User: The target is a type II toxin-antitoxin system RelE/ParE family toxin from Xanthomonadaceae: MTLQLARRALELGELPAMGKRLERYRPADVRELLERPYRLIYRVTQTQVEILTVLHYRQLMPADLADLHD
The starting design is a 93-residue minibinder: SKVVGPESELNTVTLHMPDGKIYTLVQEAYFVEDNGKLYLVVKYRVTDPNGNVTEREIREEVPKDLSEKQMRALMFGALKEVALMVAAEIDRQ

Predicted starting complex, target first:
């Protein structure tokens, strides 16, 4: 498991802005990436990216995500 | 060894598993320079629905010539991969 995480991140070229922005959370910049069978939900700020939740495709978007904390 | 470059804040992630159970992942990522080499470190803690806690650390060597933008991209990628790996490990139980 050693170099694989770093190598995959570099090879995939994943930048936080690549995910689909979820308009329902505006003005917060909340995005999703689909990584089968999971949805990864994260928030982008000026200084960082915060991963908020990972949910299996069978799960509904949790209601408490609407109460995002800074 | 010496912590260098950008650091993530503590990142709390809820993991919603197919059976409806919720796990809590707390993670952080940072870089360490040690003996002329650069490492990306992810420390993380998983709390199951009963309150049982498991702590882990992953440390991987990365290229030294990274810009701050590249380091931040690696941090995001690593945090993402750890969260997905933890979810997959839970699913295998």
């Amino acid at each position: 498991m050693t170099l694989q995480l770093a190598r995959r991140a570099l090879e995939l070229g994943e930048l936080p802005a690549m995910g689909k922005r979820l308009e329902r959370y505006r003005p917060a910049d909340v995005r999703e990436l689909l990584e089968r069978p999971y949805r990864l939900i994260y928030r982008v700020t000026q200084t960082q990216v915060e991963i908020l939740t990972v949910l299996h495709y069978r799960q509904l978007m949790p209601a408490d995500l609407a109460d995002l904390h800074d | 060894s010496k912590v260098v470059g950008p650091e993530s804040e503590l990142n709390t992630v809820t993991l919603h598993m197919p059976d409806g159970k919720i796990y809590t992942l707390v993670q952080e990522a940072y870089f360490v320079e040690d003996n002329g080499k650069l490492y990306l470190v992810v420390k993380y803690r998983v709390t199951d629905p009963n309150g049982n806690v498991t702590e882990r650390e992953i440390r991987e060597e990365v290229p030294k010539d990274l810009s701050e933008k590249q380091m931040r991209a690696l941090m995001f990628g690593a945090l993402k991969e750890v969260a997905l790996m933890v979810a997959a490990e839970i699913d295998r139980q």
Where does it sit?

Advisor: Its first strand pairs with the target strand running from Ile51 to Val54. Its helix lies across target residues including Ala6, Leu10, Tyr38, Leu40 and Tyr42. All structures and binding effects here come from computation, not measurement.

User: In the first trial, does isoleucine in place of the binder's Val62 make binding tighter or looser?

Advisor: Neither; predicted binding is about the same. Both side chains only graze the target's Ala6 from a loop, so the extra carbon seems to add little. The starting design remains the running best.

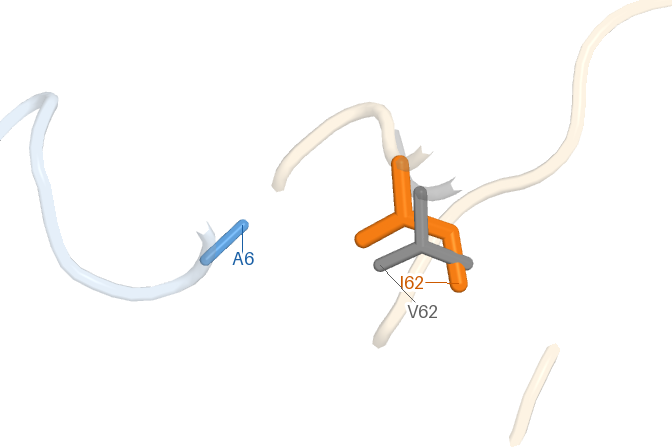
Isoleucine in place of Val62 near target Ala6, with the old side chain gray, the new one orange and target residues blue. Only one of the repeated predictions is pictured each time, with dashes for its possible hydrogen bonds; only those that persist from model to model count as bonds in the text.

User: Does glutamine in place of Ala87 make the association less stable?

Advisor: No, it is predicted to become more stable, making this the running best. In the binder's helix, alanine touches the target's Tyr38 and hydrogen-bonds to it through the backbone. Glutamine loses that bond but reaches Val54 too. The binder's His16 gains hydrogen bonds to target Gln59 and Asp64, while backbone pairing with Val54 is lost, so the benefit may be partly indirect.

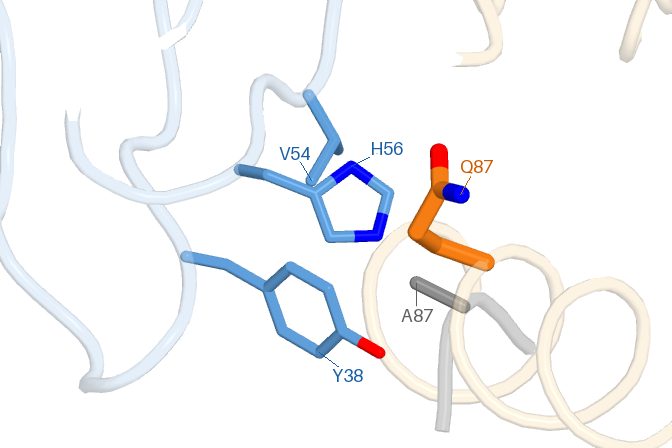
Glutamine in place of Ala87, with target Tyr38, Val54 and His56.

User: Suppose we put glutamate in place of Val13, leucine in place of Phe76 and methionine in place of Ala78. What happens?

Advisor: Predicted binding weakens greatly, and no reliable pose emerges. Val13 rests on the target's Ile51 and Thr53, Phe76 on its Pro16, Leu33, Tyr42 and Val49, and Ala78 has no lasting contact. A charge against Ile51 could be costly, but these changes cannot be judged separately.

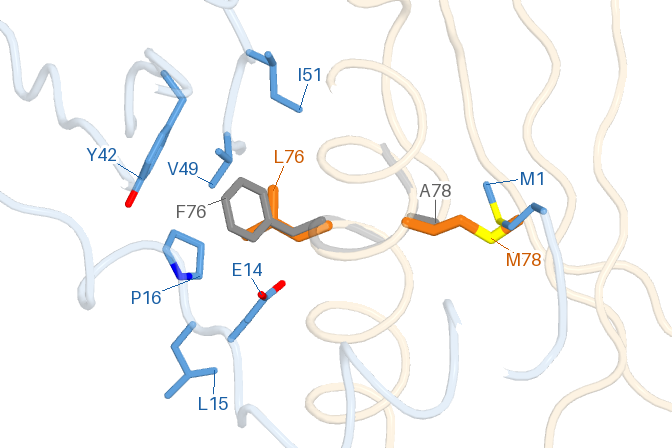
Leucine in place of Phe76 and methionine in place of Ala78, overlaid on the earlier pose, with target Leu15, Tyr42 and Val49.

User: How does leucine in place of Gln87 fare against the running best?

Advisor: It is predicted to fare worse. Leucine keeps the target's Tyr38 and Val54 and adds His56, but the binder's Leu84 loses Val54. The branched side chain may fit less comfortably than a flexible, polar one.

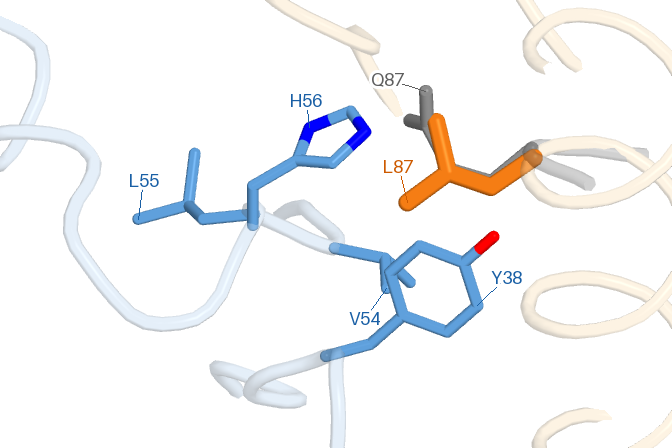
Leucine in place of Gln87, with target Tyr38, Val54 and His56.

User: Is glycine in place of Phe76 worth synthesizing for tighter binding?

Advisor: No, it is expected to bind worse. Glycine keeps none of the ring's contacts with the target's Pro16, Leu33, Tyr42 and Val49, and the binder adopts a different pose. In this design, the ring apparently helps hold the helix in position.

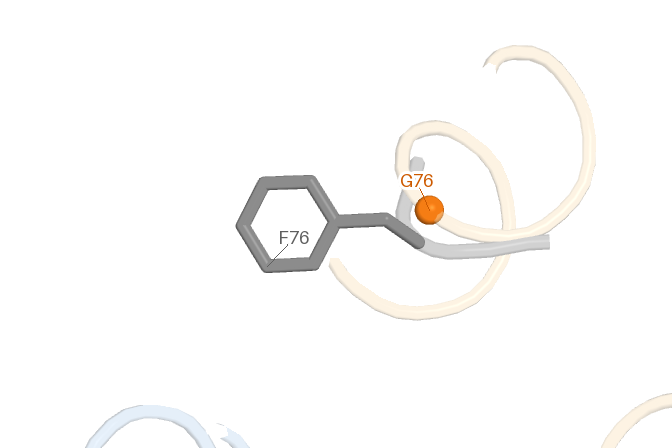
Glycine in place of Phe76, with the old binder overlaid on the new pose and no target residue close enough to draw.

User: Is binding tighter or looser with valine in place of Asn11?

Advisor: Much looser, by prediction. Asn11, on the binder's first strand, lies against the target's Ile51 and hydrogen-bonds to its backbone. Valine touches Glu50 instead, and its side chain cannot hydrogen-bond, which probably leaves the strand pairing less secure.

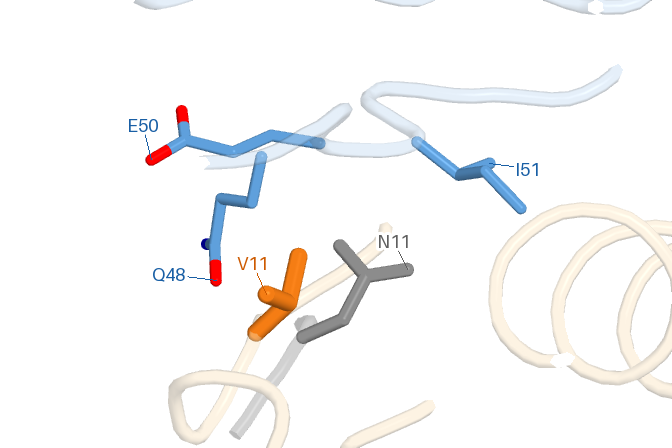
Valine in place of Asn11, with target Gln48, Glu50 and Ile51.

User: Does histidine in place of Leu74 destabilize the complex?

Advisor: Yes, the predicted association is far less stable. Leucine nestles against Ala6 and Leu10 on a target helix, whereas histidine finds no consistent contact. The pose shifts, and the binder's Glu9 and His16 lose contacts too. That nonpolar patch seems ill suited to a polar ring.

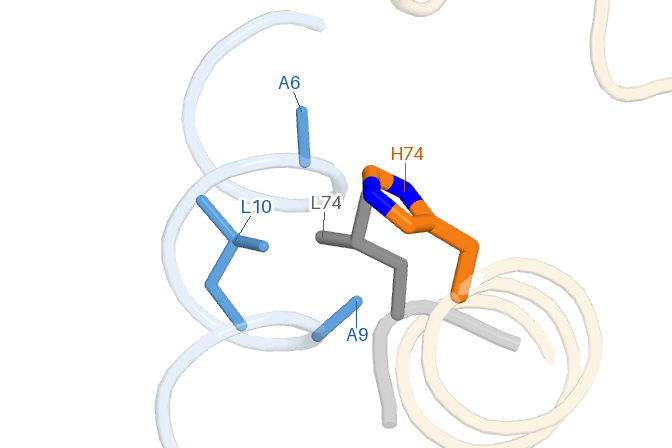
Histidine in place of Leu74, with target Ala6, Ala9 and Leu10.

User: What would phenylalanine in place of Gln87 do?

Advisor: Probably little to predicted binding. The ring keeps the target's Tyr38 and Val54 and adds Leu55. The binder's Ala88 now meets Tyr38, but its Asp91 loses a hydrogen bond to that tyrosine, so gains and losses may cancel. Glutamine stays.

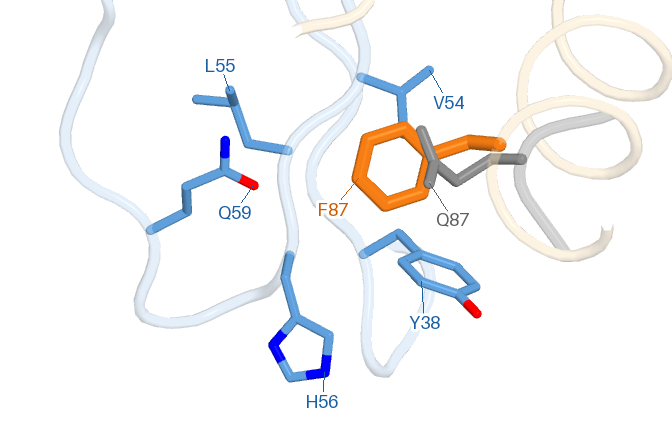
Phenylalanine in place of Gln87, with target Tyr38, Val54 and Leu55.

User: How does methionine in place of Lys80 fare?

Advisor: Better, in the prediction, and it becomes the running best. Lysine forms salt bridges with the target's Glu14 and Glu35, but also sits near its positive Arg8 and against Leu40. Methionine settles among target Leu15, Leu40, Tyr42 and Ile51, and filling this hydrophobic pocket seems to outweigh the salt bridges. The binder's Gln70, Ala73 and Glu81 also gain contacts, while its Phe76 loses target Pro16 and Leu33.

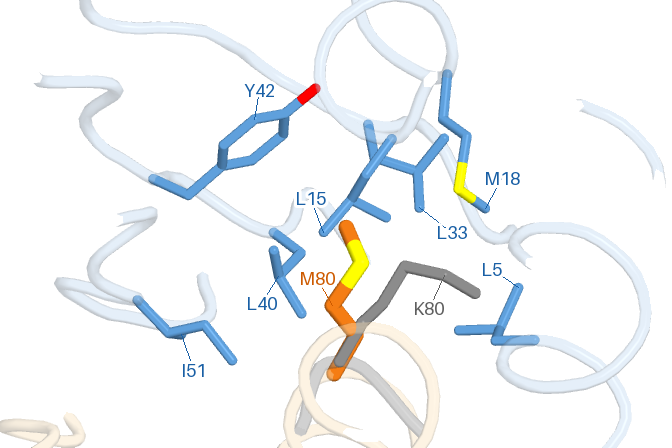
Methionine in place of Lys80, with target Leu15, Leu40, Tyr42 and Ile51.

User: Is a variant with isoleucine in place of Asn11, lysine in place of Pro18 and isoleucine in place of Met80 worth making?

Advisor: No, it is predicted to bind far worse, with no dependable pose. The changes affect Asn11's hydrogen bond to the target's Ile51, Pro18's contact with its His56, and Met80's fit in the pocket. The earlier valine result makes position 11 a suspect, though the others may contribute.

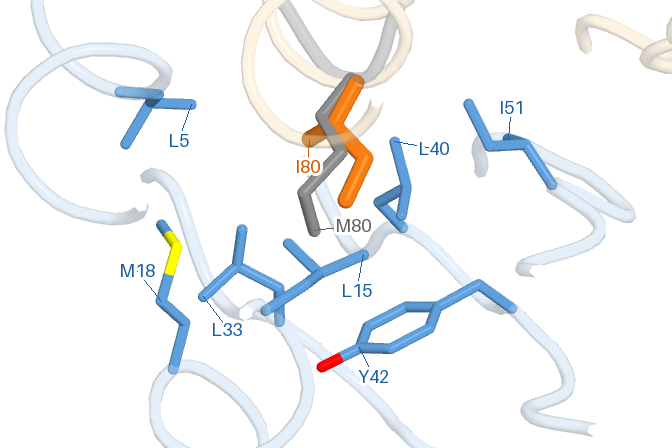
Isoleucine in place of Met80, with target Leu15, Leu40, Tyr42 and Ile51.

User: Does serine in place of Glu9 tighten or loosen binding?

Advisor: Neither; computed binding is about equal. Glutamate only brushes the target's Gln48, while serine hydrogen-bonds to it. A bond from a loop may gain little over bonding to water. Glu9 stays.

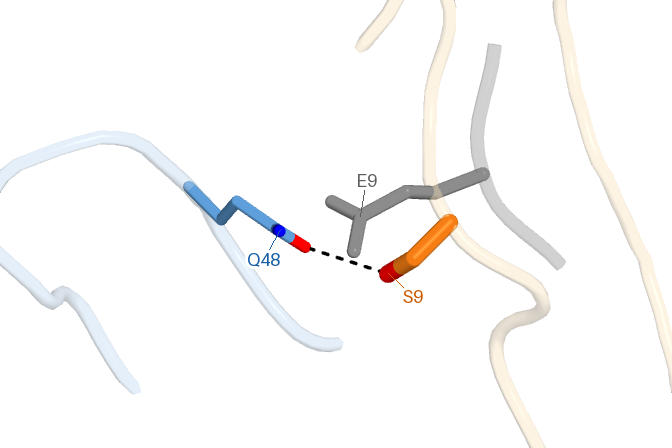
Serine in place of Glu9, with target Gln48.

User: Is the association less stable with arginine in place of Ala83?

Advisor: Yes, far less stable in the prediction, and no trustworthy pose is found. Alanine sits on the binder's helix, just within reach of the target's Leu40, Ile51 and Val54. That nonpolar space probably cannot accommodate a long, charged side chain.

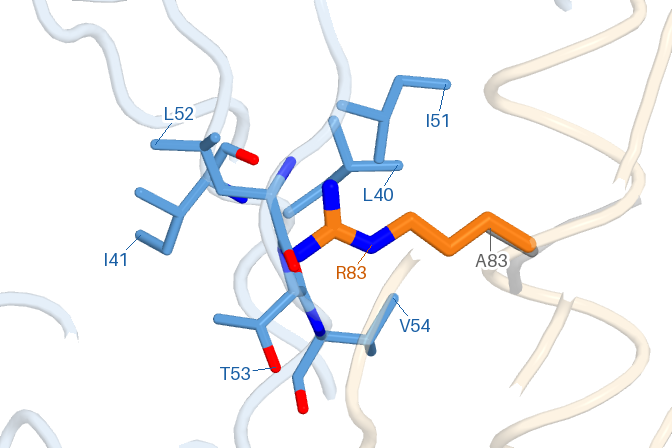
Arginine in place of Ala83, overlaid on the earlier pose, with target Leu40, Ile51 and Val54.

User: Suppose we combine aspartate in place of Glu9, tryptophan in place of Glu81 and phenylalanine in place of Leu84. What follows?

Advisor: Binding is expected to weaken sharply. Aspartate, like glutamate, scarcely reaches the target's Gln48. Glu81 hydrogen-bonds to the backbone of target Gln4 and Leu5, while tryptophan merely lies against Met1, Thr2 and Leu5. Phenylalanine keeps leucine's contacts and adds Leu5, and the binder's Met80 loses target Tyr42. Lost hydrogen bonds or crowding could be responsible, but neither is isolated.

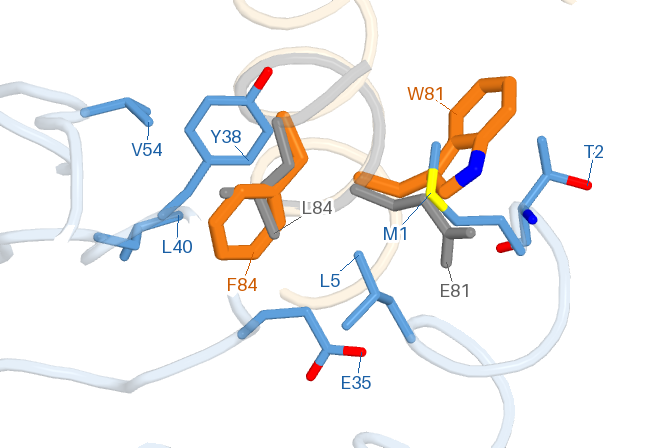
Phenylalanine in place of Leu84 and tryptophan in place of Glu81, with target Met1, Leu5, Tyr38 and Leu40.

User: How does the binder fare with tyrosine in place of its Leu15, arginine in place of Glu81 and asparagine in place of Gln87?

Advisor: Far worse, as modelled. Tyrosine still touches the target's Val54, and asparagine its Tyr38 and Val54, but arginine loses Glu81's hold on Leu3, Gln4 and Leu5. Glutamate can accept hydrogen bonds from backbone amides and arginine's side chain cannot, which offers one explanation, although the other changes may share responsibility.

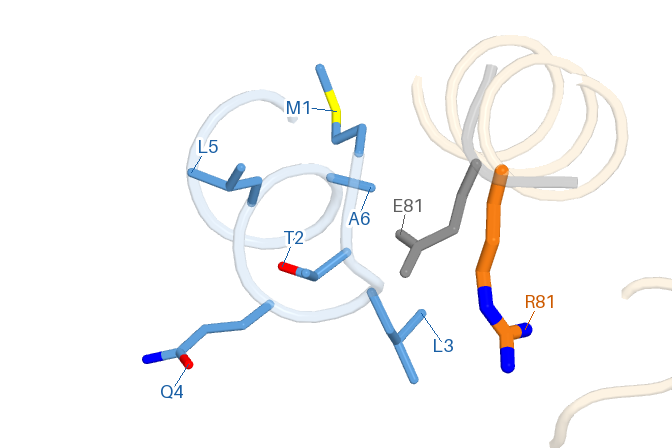
Arginine in place of Glu81, with target Leu3, Gln4 and Leu5.

User: Is isoleucine in place of Val62 worth synthesizing in the current running best?

Advisor: Probably not; predicted binding looks unchanged. Valine now skims the target's Met1, and isoleucine has no persistent contact. Although the binder's Asn11 picks up target Glu50, position 62 again appears peripheral.

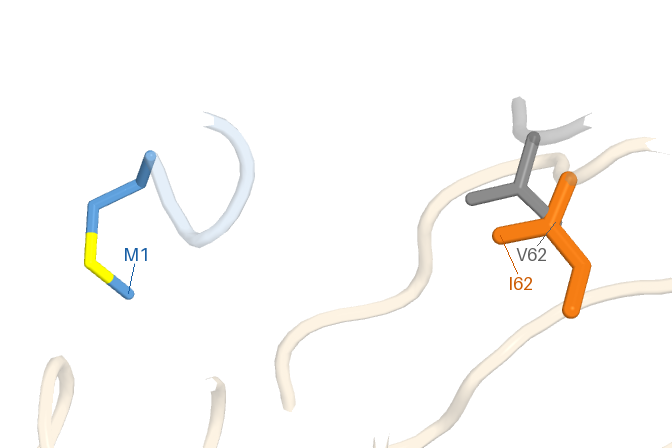
Isoleucine in place of Val62, with target Met1.

User: Does methionine in place of Phe76 bind more tightly or more loosely?

Advisor: Neither; it is predicted to bind about as well. Phenylalanine now touches the target's Leu15 and Val49. Methionine keeps both and adds Gln48, suggesting that an aromatic ring is unnecessary here. The running best stands.

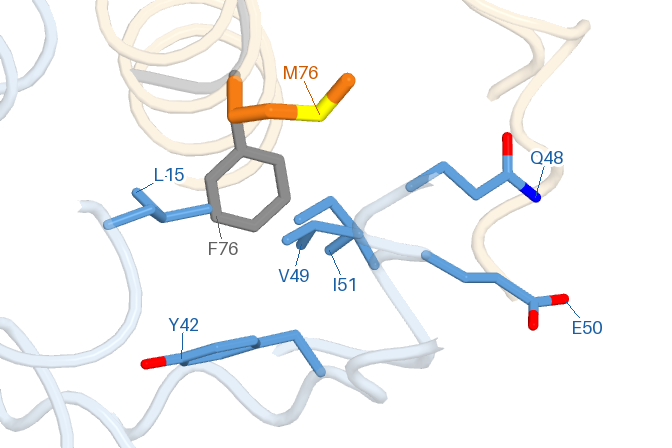
Methionine in place of Phe76, with target Leu15, Gln48 and Val49.

User: Does isoleucine in place of Phe76 reduce the complex's stability?

Advisor: No, computed stability is about the same, so phenylalanine stays. Isoleucine also covers the target's Leu15 and Val49, and the binder's Leu66 gains target Leu10. With Met80 in the pocket, the shape at position 76 seems to matter little.

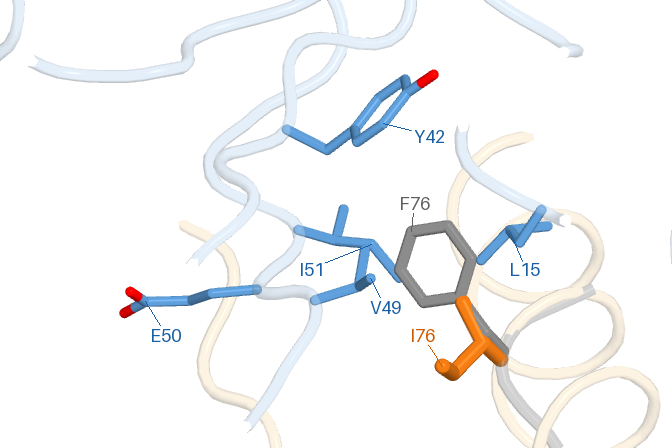
Isoleucine in place of Phe76, with target Leu15 and Val49.

User: Suppose we introduce glycine in place of Phe76, arginine in place of Gln87 and glutamate in place of Asp91. What happens?

Advisor: Predicted binding improves, giving a new running best. Glycine has only glancing contact with the target's Leu15 and Val49. Arginine keeps Tyr38 and Val54 and adds hydrogen bonds to Val54's backbone and to Gln59. Glutamate keeps aspartate's hydrogen bond to Tyr38 but gives up His56, and the binder's Pro18 moves from His56 to Gln59. Arginine's bonds may help, and Met80 may make the ring dispensable, but no single change can take the credit.

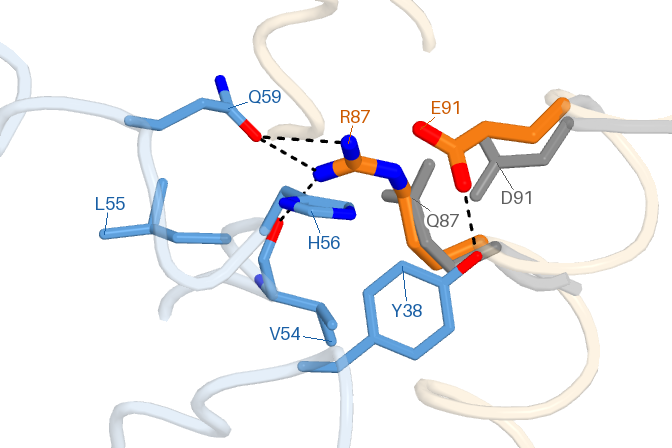
Arginine in place of Gln87 and glutamate in place of Asp91, with target Tyr38, Val54, His56 and Gln59.

User: Which design is best overall?

Advisor: That one, which is predicted to bind far better than the start. It carries Gly76, Met80, Arg87 and Glu91: SKVVGPESELNTVTLHMPDGKIYTLVQEAYFVEDNGKLYLVVKYRVTDPNGNVTEREIREEVPKDLSEKQMRALMGGALMEVALMVRAEIERQ

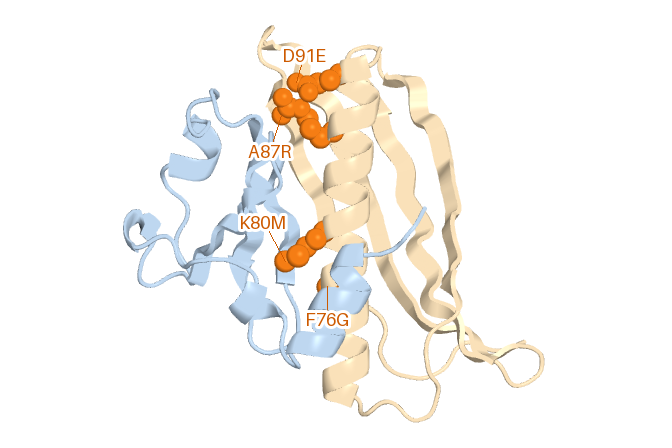
The final complex, with the target pale blue, the binder pale orange and side chains differing from the start as orange spheres.

User: What does this target want from a binder?

Advisor: The predictions favor a strand paired with the target's, with Asn11 hydrogen-bonding to the backbone of target Ile51. Along the binder's helix, they favor leucine at 74 against target Ala6 and Leu10, methionine at 80 in the pocket around Leu40 and Tyr42, and small alanine at 83. Position 87 does best with a long, polar-tipped side chain beside target Tyr38 and Val54. Glu81, bonding to the target's N-terminal backbone, and an acid at 91, bonding to Tyr38, also look worth keeping, though neither is changed on its own.

Binder positions 9 and 62 tolerate the modest swaps tried, and 76 appears permissive once Met80 is present. The predictions argue against a nonpolar residue at 11, histidine at 74, a bulky charge at 83, leucine at 87, and glycine alone at 76 while lysine occupies 80.